The target is a MoaD/ThiS family protein from Planctomycetota.

Target sequence: MLRGKDRADEIEHRRLTTSTTITIHVPRELRVECNGARELSLSASSVRAALDELKRQLPTLYRNICDETGAVRRHLNLFVNSAHVRERQGLETVLVPGDTLFILPAVSGG

Starting minibinder: EEEEEIDIDELLEEILEAYKNGDEEAFYAAVEKAAAKRSKKAKMLAMFALYLYETYGGNNEKFYEEFYDLVDLYIRR

Folding the sequences together gives this model.
């Protein structure tokens, strides 16, 4: 009787080491912090990982998005494709290749 | 089984005309129409319109500025 698969574990490992390229949409008020770019490309497999990569690559932009505790500032909303992250797993929301993370203005900022 | 005809440009025009006219009822109706479509683009269009309207309200140039950027990048590509 053959068992389930070692290959399934190996496939998941390869997935974890594969670059997950996503797009970040930057709202107009923050574009000065990334040379006027309207969107950025980076590798991340979760919203938290995307924010950590921004902290590494573009620390000034990061500080405008997150506070010192790592929480998203209250004047911003985050969406993965068409869903607000609070409707999913918050900052732990999983990202797959081709996803867009939208950073959009919120009421308190407006 | 039934295929529903999707015209993204028509949905976009309905949303913009309602916003321009200050017609909140028509605006939300147009957003709901877009959100009900199976098209991912239509659902994104609905999301853009809804959250920007809730953020900026009617008669606000920042609504147009942010909305057009999103449409240009993700709807009309």
């Amino acid at each position: 009787m053959l068992r389930g698969k070692d290959r399934a574990d190996e496939i998941e490992h390869r997935r974890l080491t594969t670059s997950t390229t996503i797009t970040i949409h930057v709202p107009r008020e923050l574009r000065v912090e990334c040379n006027g770019a309207r969107e950025l490309s980076l590798s991340a497999s979760s919203v938290r990982a995307a924010l950590d990569e921004l902290k590494r690559q573009l620390p000034t932009l990061y500080r405008n998005i997150c506070d010192e505790t790592g929480a998203v500032r209250r004047h911003l909303n985050l969406f993965v494709n068409s869903a607000h992250v609070r409707e999913r797993q918050g900052l732990e929301t999983v990202l797959v290749p081709g996803d867009t993370l939208f950073i959009l203005p919120a009421v308190s900022g407006g | 089984e039934e295929e529903e005809e999707i015209d993204i440009d028509e949905l976009l025009e309905e949303i913009l005309e309602a916003y321009k006219n200050g017609d909140e009822e028509a605006f939300y109706a147009a957003v709901e129409k877009a959100a009900a479509k199976r098209s991912k683009k239509a659902k994104m269009l609905a999301m853009f319109a809804l959250y920007l309207y809730e953020t900026y309200g009617g008669n606000n140039e920042k609504f147009y500025e942010e909305f057009y950027d999103l449409v240009d990048l993700y709807i009309r590509r």

All structures and binding outcomes below were computed rather than measured.

## Mutant 1: Y56→I

The binder mutation Y56→I lowered predicted affinity relative to the starting design, which served as the template. In helix 3, Y56 had rested against the target's P105. The mutant could not be placed reliably on the target, perhaps because isoleucine lacks the flat aromatic face that suits a proline ring.

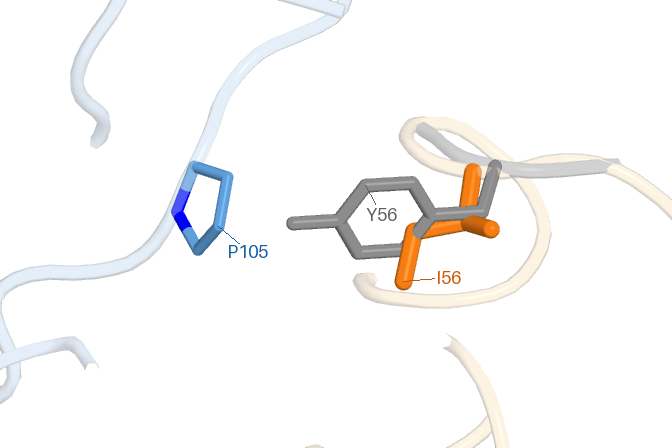
Y56→I overlaid on the template's pose near target P105, with the old side chain gray, the new one orange and the target residue blue. Throughout, dashed lines are the polar contacts of just the one model drawn; only those that persist from model to model count as bonds in the text.

## Mutant 2: D69→R

D69→R was predicted to destabilize the complex. From binder helix 4, D69 had formed salt bridges with the target's R28, R31 and R38. No dependable binding mode emerged for the mutant, but repulsion between the new arginine and that positive cluster was a likely cause.

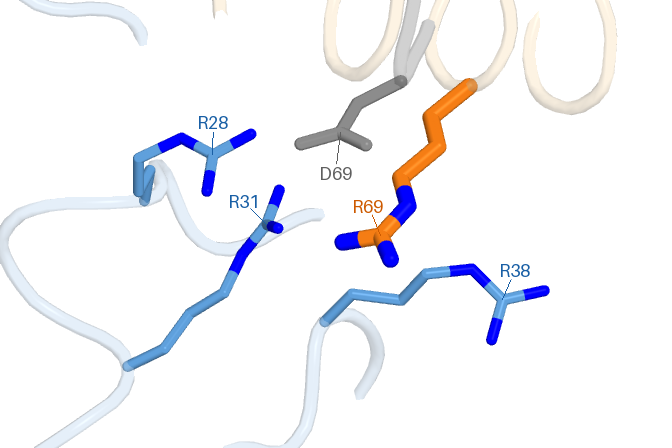
D69→R with target residues R28, R31 and R38.

## Mutant 3: F48→V, Y51→I, D69→Q

Computed binding went down with F48→V, Y51→I and D69→Q. In helix 3, F48 had packed against target F102 and Y51 against target F79. The mutations removed both binder rings and neutralized the charge facing the arginines. Any of these could have hurt, and the mutant's placement was too uncertain to interpret.

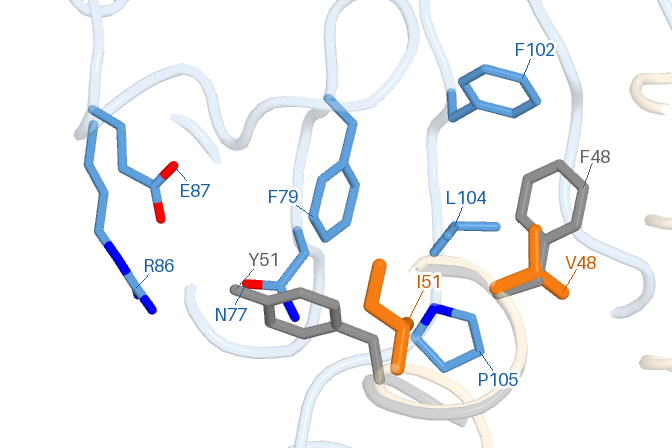
Y51→I and F48→V overlaid on the template's pose, near target F79, F102 and L104.

## Mutant 4: F48→Y, E65→L, E66→R

Together, F48→Y, E65→L and E66→R had a negative predicted effect. Both helix 4 glutamates had engaged target R28, E65 through a salt bridge and E66 through a hydrogen bond to its backbone. The mutant gave no trustworthy pose. A more positive surface may have repelled R28, though the added hydroxyl near target F102 could also have mattered.

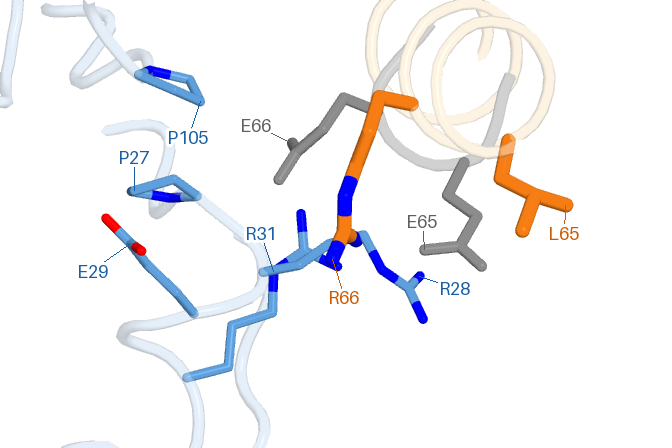
E66→R and E65→L overlaid on the template's pose, near target R28, E29 and R31.

## Mutant 5: D69→G

With D69→G, predicted affinity was lower. Glycine left no side chain to pair with target R28, R31 and R38, and the binder's position became uncertain. Glycine can also weaken a helix, but alongside the arginine result, the simplest inference was that this site needed a negative charge.

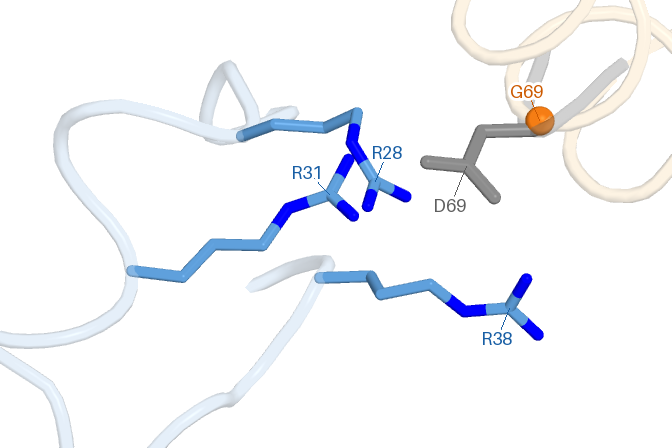
D69→G overlaid on the template's pose, facing target R28, R31 and R38.

## Mutant 6: Y74→F

Y74→F sent computed binding down. This helix 4 tyrosine had lain against target H25, T100 and F102 while hydrogen bonding to H25. Phenylalanine kept the ring, yet no reliable complex was modelled, suggesting that the hydroxyl helped hold this end of the helix in place.

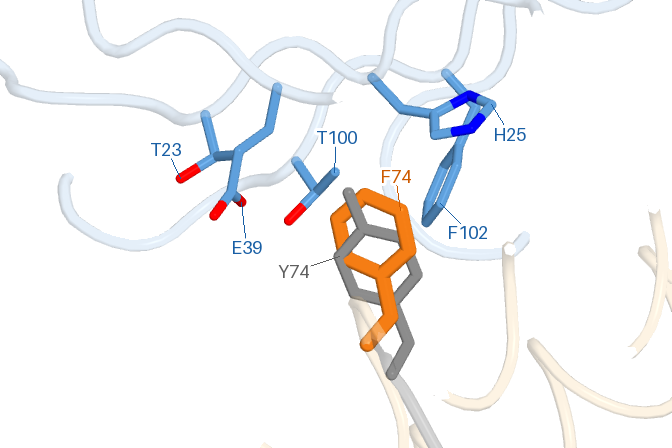
Y74→F among target residues including H25, E39, T100 and F102.

## Mutant 7: Y51→T

Y51→T was predicted to stabilize the complex greatly. Threonine preserved the packing against target F79 and added a hydrogen bond to target N77. Elsewhere, binder M47 traded its contact with target N81 for one with L104, and binder Y74 gained a hydrogen bond to target E39.

These wider shifts suggested that a smaller side chain let the helices settle better onto the target's strands. This mutant became the template.

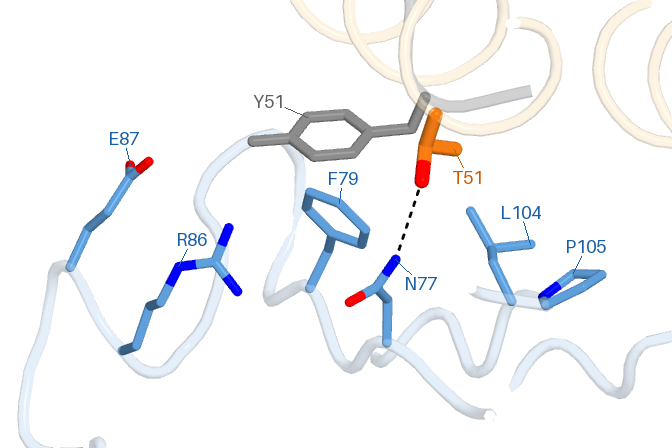
Y51→T with nearby target residues including N77, F79 and L104.

## Mutant 8: L73→M

Predicted affinity was much lower after L73→M. At this helix 4 site, methionine lay against target R38 and E39 just as leucine had, so the local contacts did not explain the drop. Binder D69 did lose its salt bridge to target R28, which may have contributed.

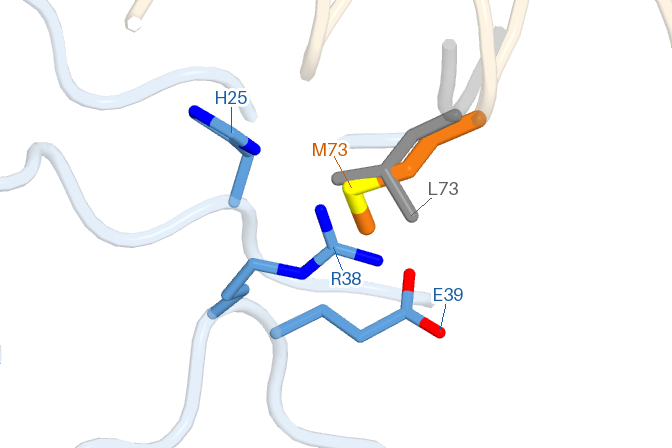
L73→M beside target H25, R38 and E39.

## Mutant 9: L52→E

The predicted effect of L52→E was strongly negative. L52, in helix 3, had only grazed target P105, and glutamate just brushed L104 and P105. Although binder E66 gained a salt bridge to target R28, T51 lost its hold on target N77 and F79, and M47 parted from target L104. A charge beside this nonpolar patch probably disturbed the seating of helix 3.

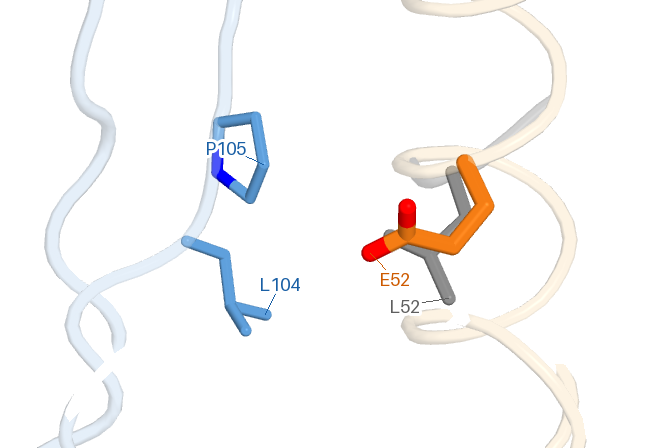
L52→E next to target L104 and P105.

## Mutant 10: L73→H

Computed binding fell sharply with L73→H. Histidine retained leucine's contacts with target R38 and E39 and even hydrogen bonded to E39. However, target R28 lost its packing with binder E65, its backbone hydrogen bond with E66 and its salt bridge with D69. The local gain apparently came at a greater cost further along helix 4.

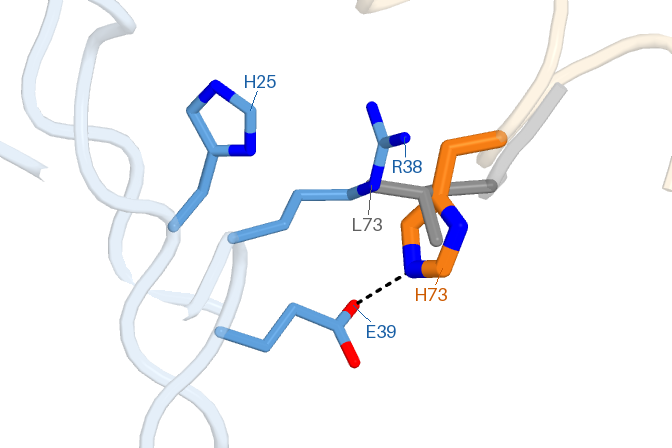
L73→H with target H25, R38 and E39.

## Mutant 11: E54→A, E65→R, L70→M

The combination of E54→A, E65→R and L70→M was predicted to destabilize the complex severely. In the template, E54 had skimmed target V107, E65 had paired with target R28, and L70 had nestled against target H25, F102 and L104. With no credible pose for the mutant, charge repulsion at 65 and a poorer fit at 70 were plausible but inseparable explanations.

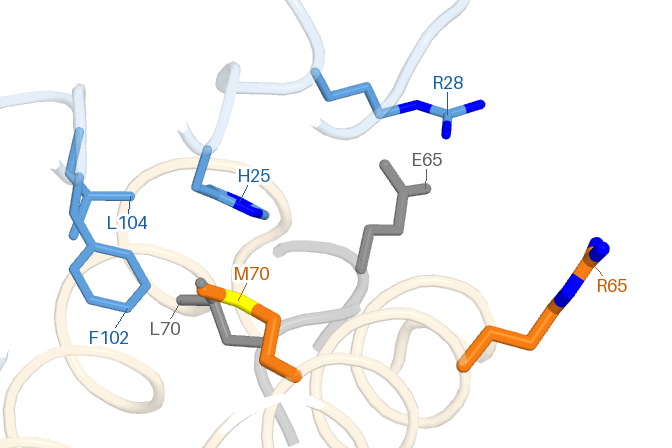
L70→M and E65→R with target H25, R28, F102 and L104.

## Mutant 12: K62→R, E65→L, D69→E

K62→R, E65→L and D69→E, all in helix 4, raised predicted affinity. K62 had lacked a steady partner, whereas R62 formed a salt bridge with target E29, despite lying near the like-charged R28. L65 still packed against target R28 but gave up the salt bridge, and binder E66 picked one up. E69 maintained the pairing with target R28, R31 and R38.

Helix 3 lost T51's hydrogen bond to target N77, along with the packing of T55 on target A106 and Y56 on target P105. Better charge pairing may have outweighed those losses, though no single mutation could be credited. All three joined T51 in the new template.

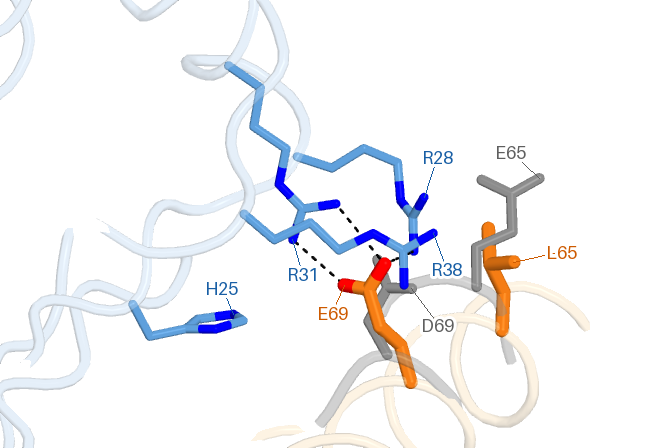
D69→E and E65→L with target H25, R28, R31 and R38.

## Mutant 13: E32→K

E32→K left computed binding essentially unchanged. Neither residue at this helix 2 position made lasting contact with the target, which probably explained why a full charge reversal was tolerated. The template kept E32.

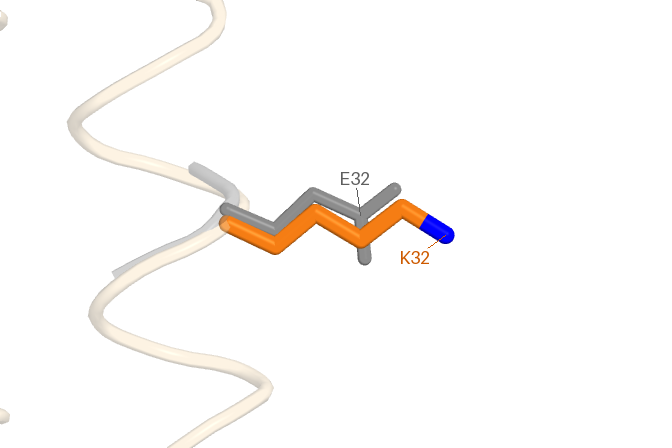
E32→K, with no target residue near enough to be drawn.

## Mutant 14: K43→R, F48→L, L73→M

The predicted effect of K43→R, F48→L and L73→M was neutral, and they were not retained. R43 in helix 3 brushed target S82 as lysine had, and L48 took over the packing against target F102. M73 reached target H25, R38 and E39, where this template's leucine had met only R38, while binder Y74 stopped packing against E39.

Methionine at 73 had been very costly in mutant 8, so its effect seemed to depend on the surrounding sequence.

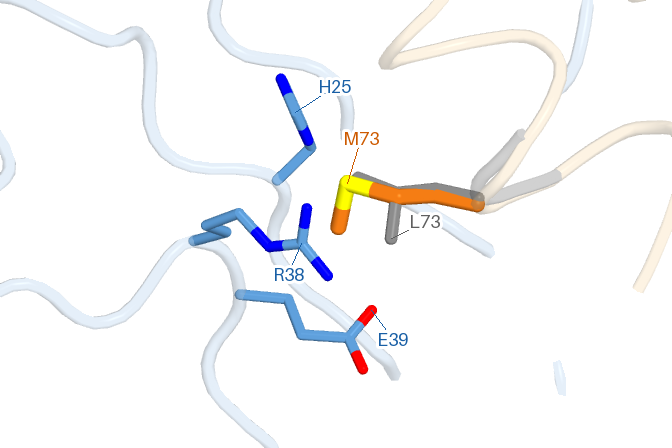
L73→M in mutant 14, near target H25, R38 and E39.

## Mutant 15: E32→K, F48→L, L73→M

Predicted affinity held about level with E32→K, F48→L and L73→M, so the template stayed. K32 found no steady partner, L48 met target F102, and M73 again spread onto target H25 and E39 as Y74 lost its E39 packing. Tolerating methionine therefore did not require R43. Possibly the longer E69 held target R28 more securely than D69 had.

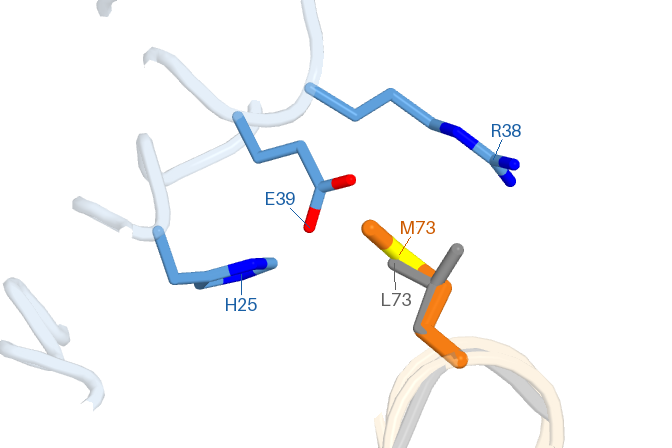
L73→M in mutant 15, near target H25, R38 and E39.

## Mutant 16: K43→F, E69→A, L70→M

With K43→F, E69→A and L70→M, computed binding dropped steeply. The mutant had no well-defined position on the target. Losing E69's salt bridges to the arginine cluster was consistent with the earlier results at 69, but a bulky ring near target S82, or methionine in place of the well-packed L70, could have shared the blame.

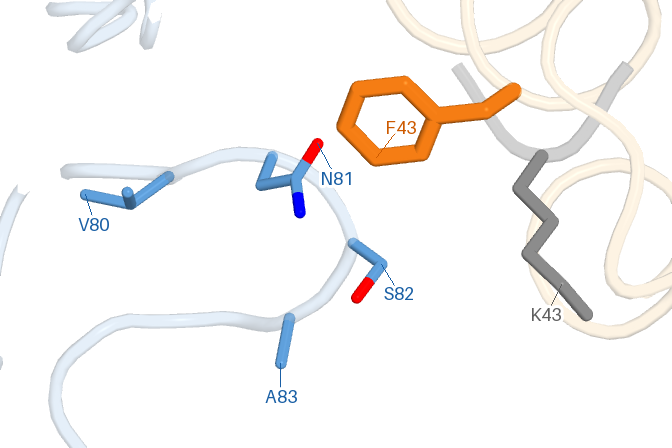
K43→F beside target V80, N81, S82 and A83.

## Mutant 17: F48→L

On its own, F48→L made no appreciable difference to predicted affinity and was not adopted. Leucine sat against target F102 as phenylalanine had, implying that a sizeable hydrophobic side chain was enough and an aromatic ring was optional.

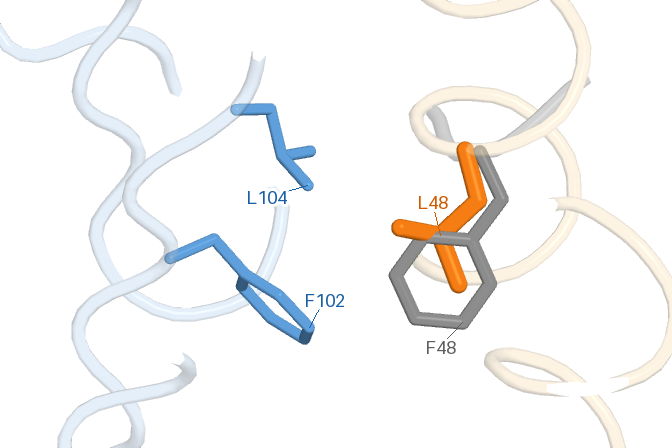
F48→L with target F102 and L104.

## Mutant 18: E54→L, L65→I, L73→G

E54→L, L65→I and L73→G had a negative predicted effect. E54 had lightly touched target V107, L65 had leaned on target R28 and L73 on target R38, but none of the replacements kept a steady contact. Lost packing along the arginine side chains was a reasonable explanation, although the mutations were not tested separately.

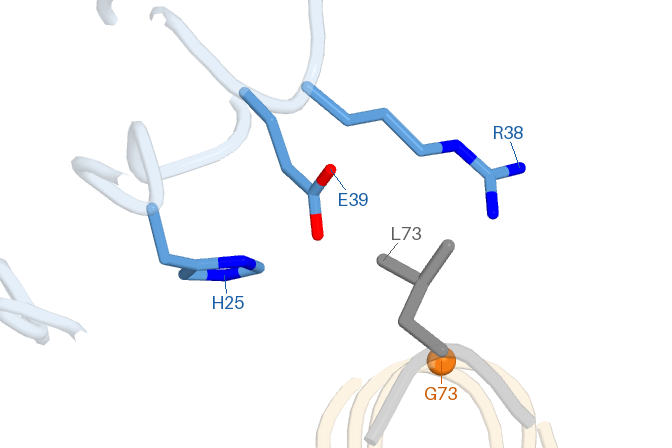
L73→G opposite target H25, R38 and E39.

## What the predictions favored

The best design was mutant 12, carrying Y51→T, K62→R, E65→L and D69→E. Its interface was modelled with confidence, and its predicted affinity was far higher than the starting design's.

Final sequence: EEEEEIDIDELLEEILEAYKNGDEEAFYAAVEKAAAKRSKKAKMLAMFALTLYETYGGNNERFYLEFYELVDLYIRR

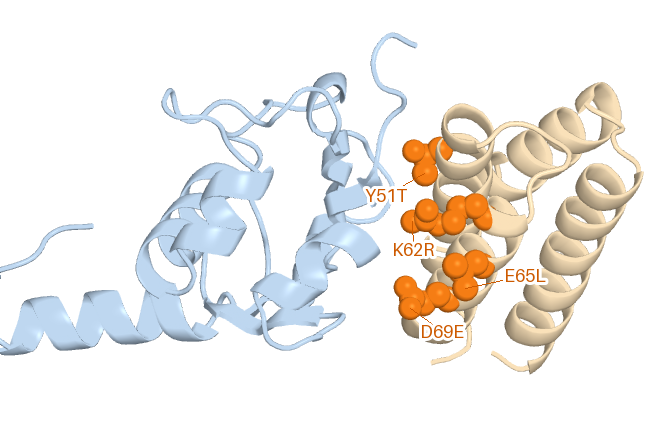
The final complex, with the target pale blue, the binder pale orange and side chains that differ from the start as orange spheres.

On binder helix 3, the predictions favored a largely nonpolar face, with M44, M47, F48 and T51 covering the target's F79, S82 and F102, and T55 hydrogen bonding to the backbone of target P105. The small threonine did far better than tyrosine at 51, either phenylalanine or leucine served at 48, and tyrosine beat isoleucine at 56 in the starting design.

On helix 4, they favored an acidic residue at 69 facing target R28, R31 and R38, and tyrosine at 74 with its hydroxyl available to target H25 and E39. Leucine at 70 covered target H25, F102 and L104, although it was only ever replaced in combinations. Leucine was also the safest choice at 73, where methionine depended on context. R62, L65 and E69 were favored as a set, with E66 pairing to target R28.

The changes to avoid, according to the predictions, were removing or reversing the charge at 69, dropping the hydroxyl at 74, and introducing glutamate at 52 or histidine at 73. Arginine at 65 or 66 and glycine at 73 also looked unfavorable, on the weaker evidence of combined mutations.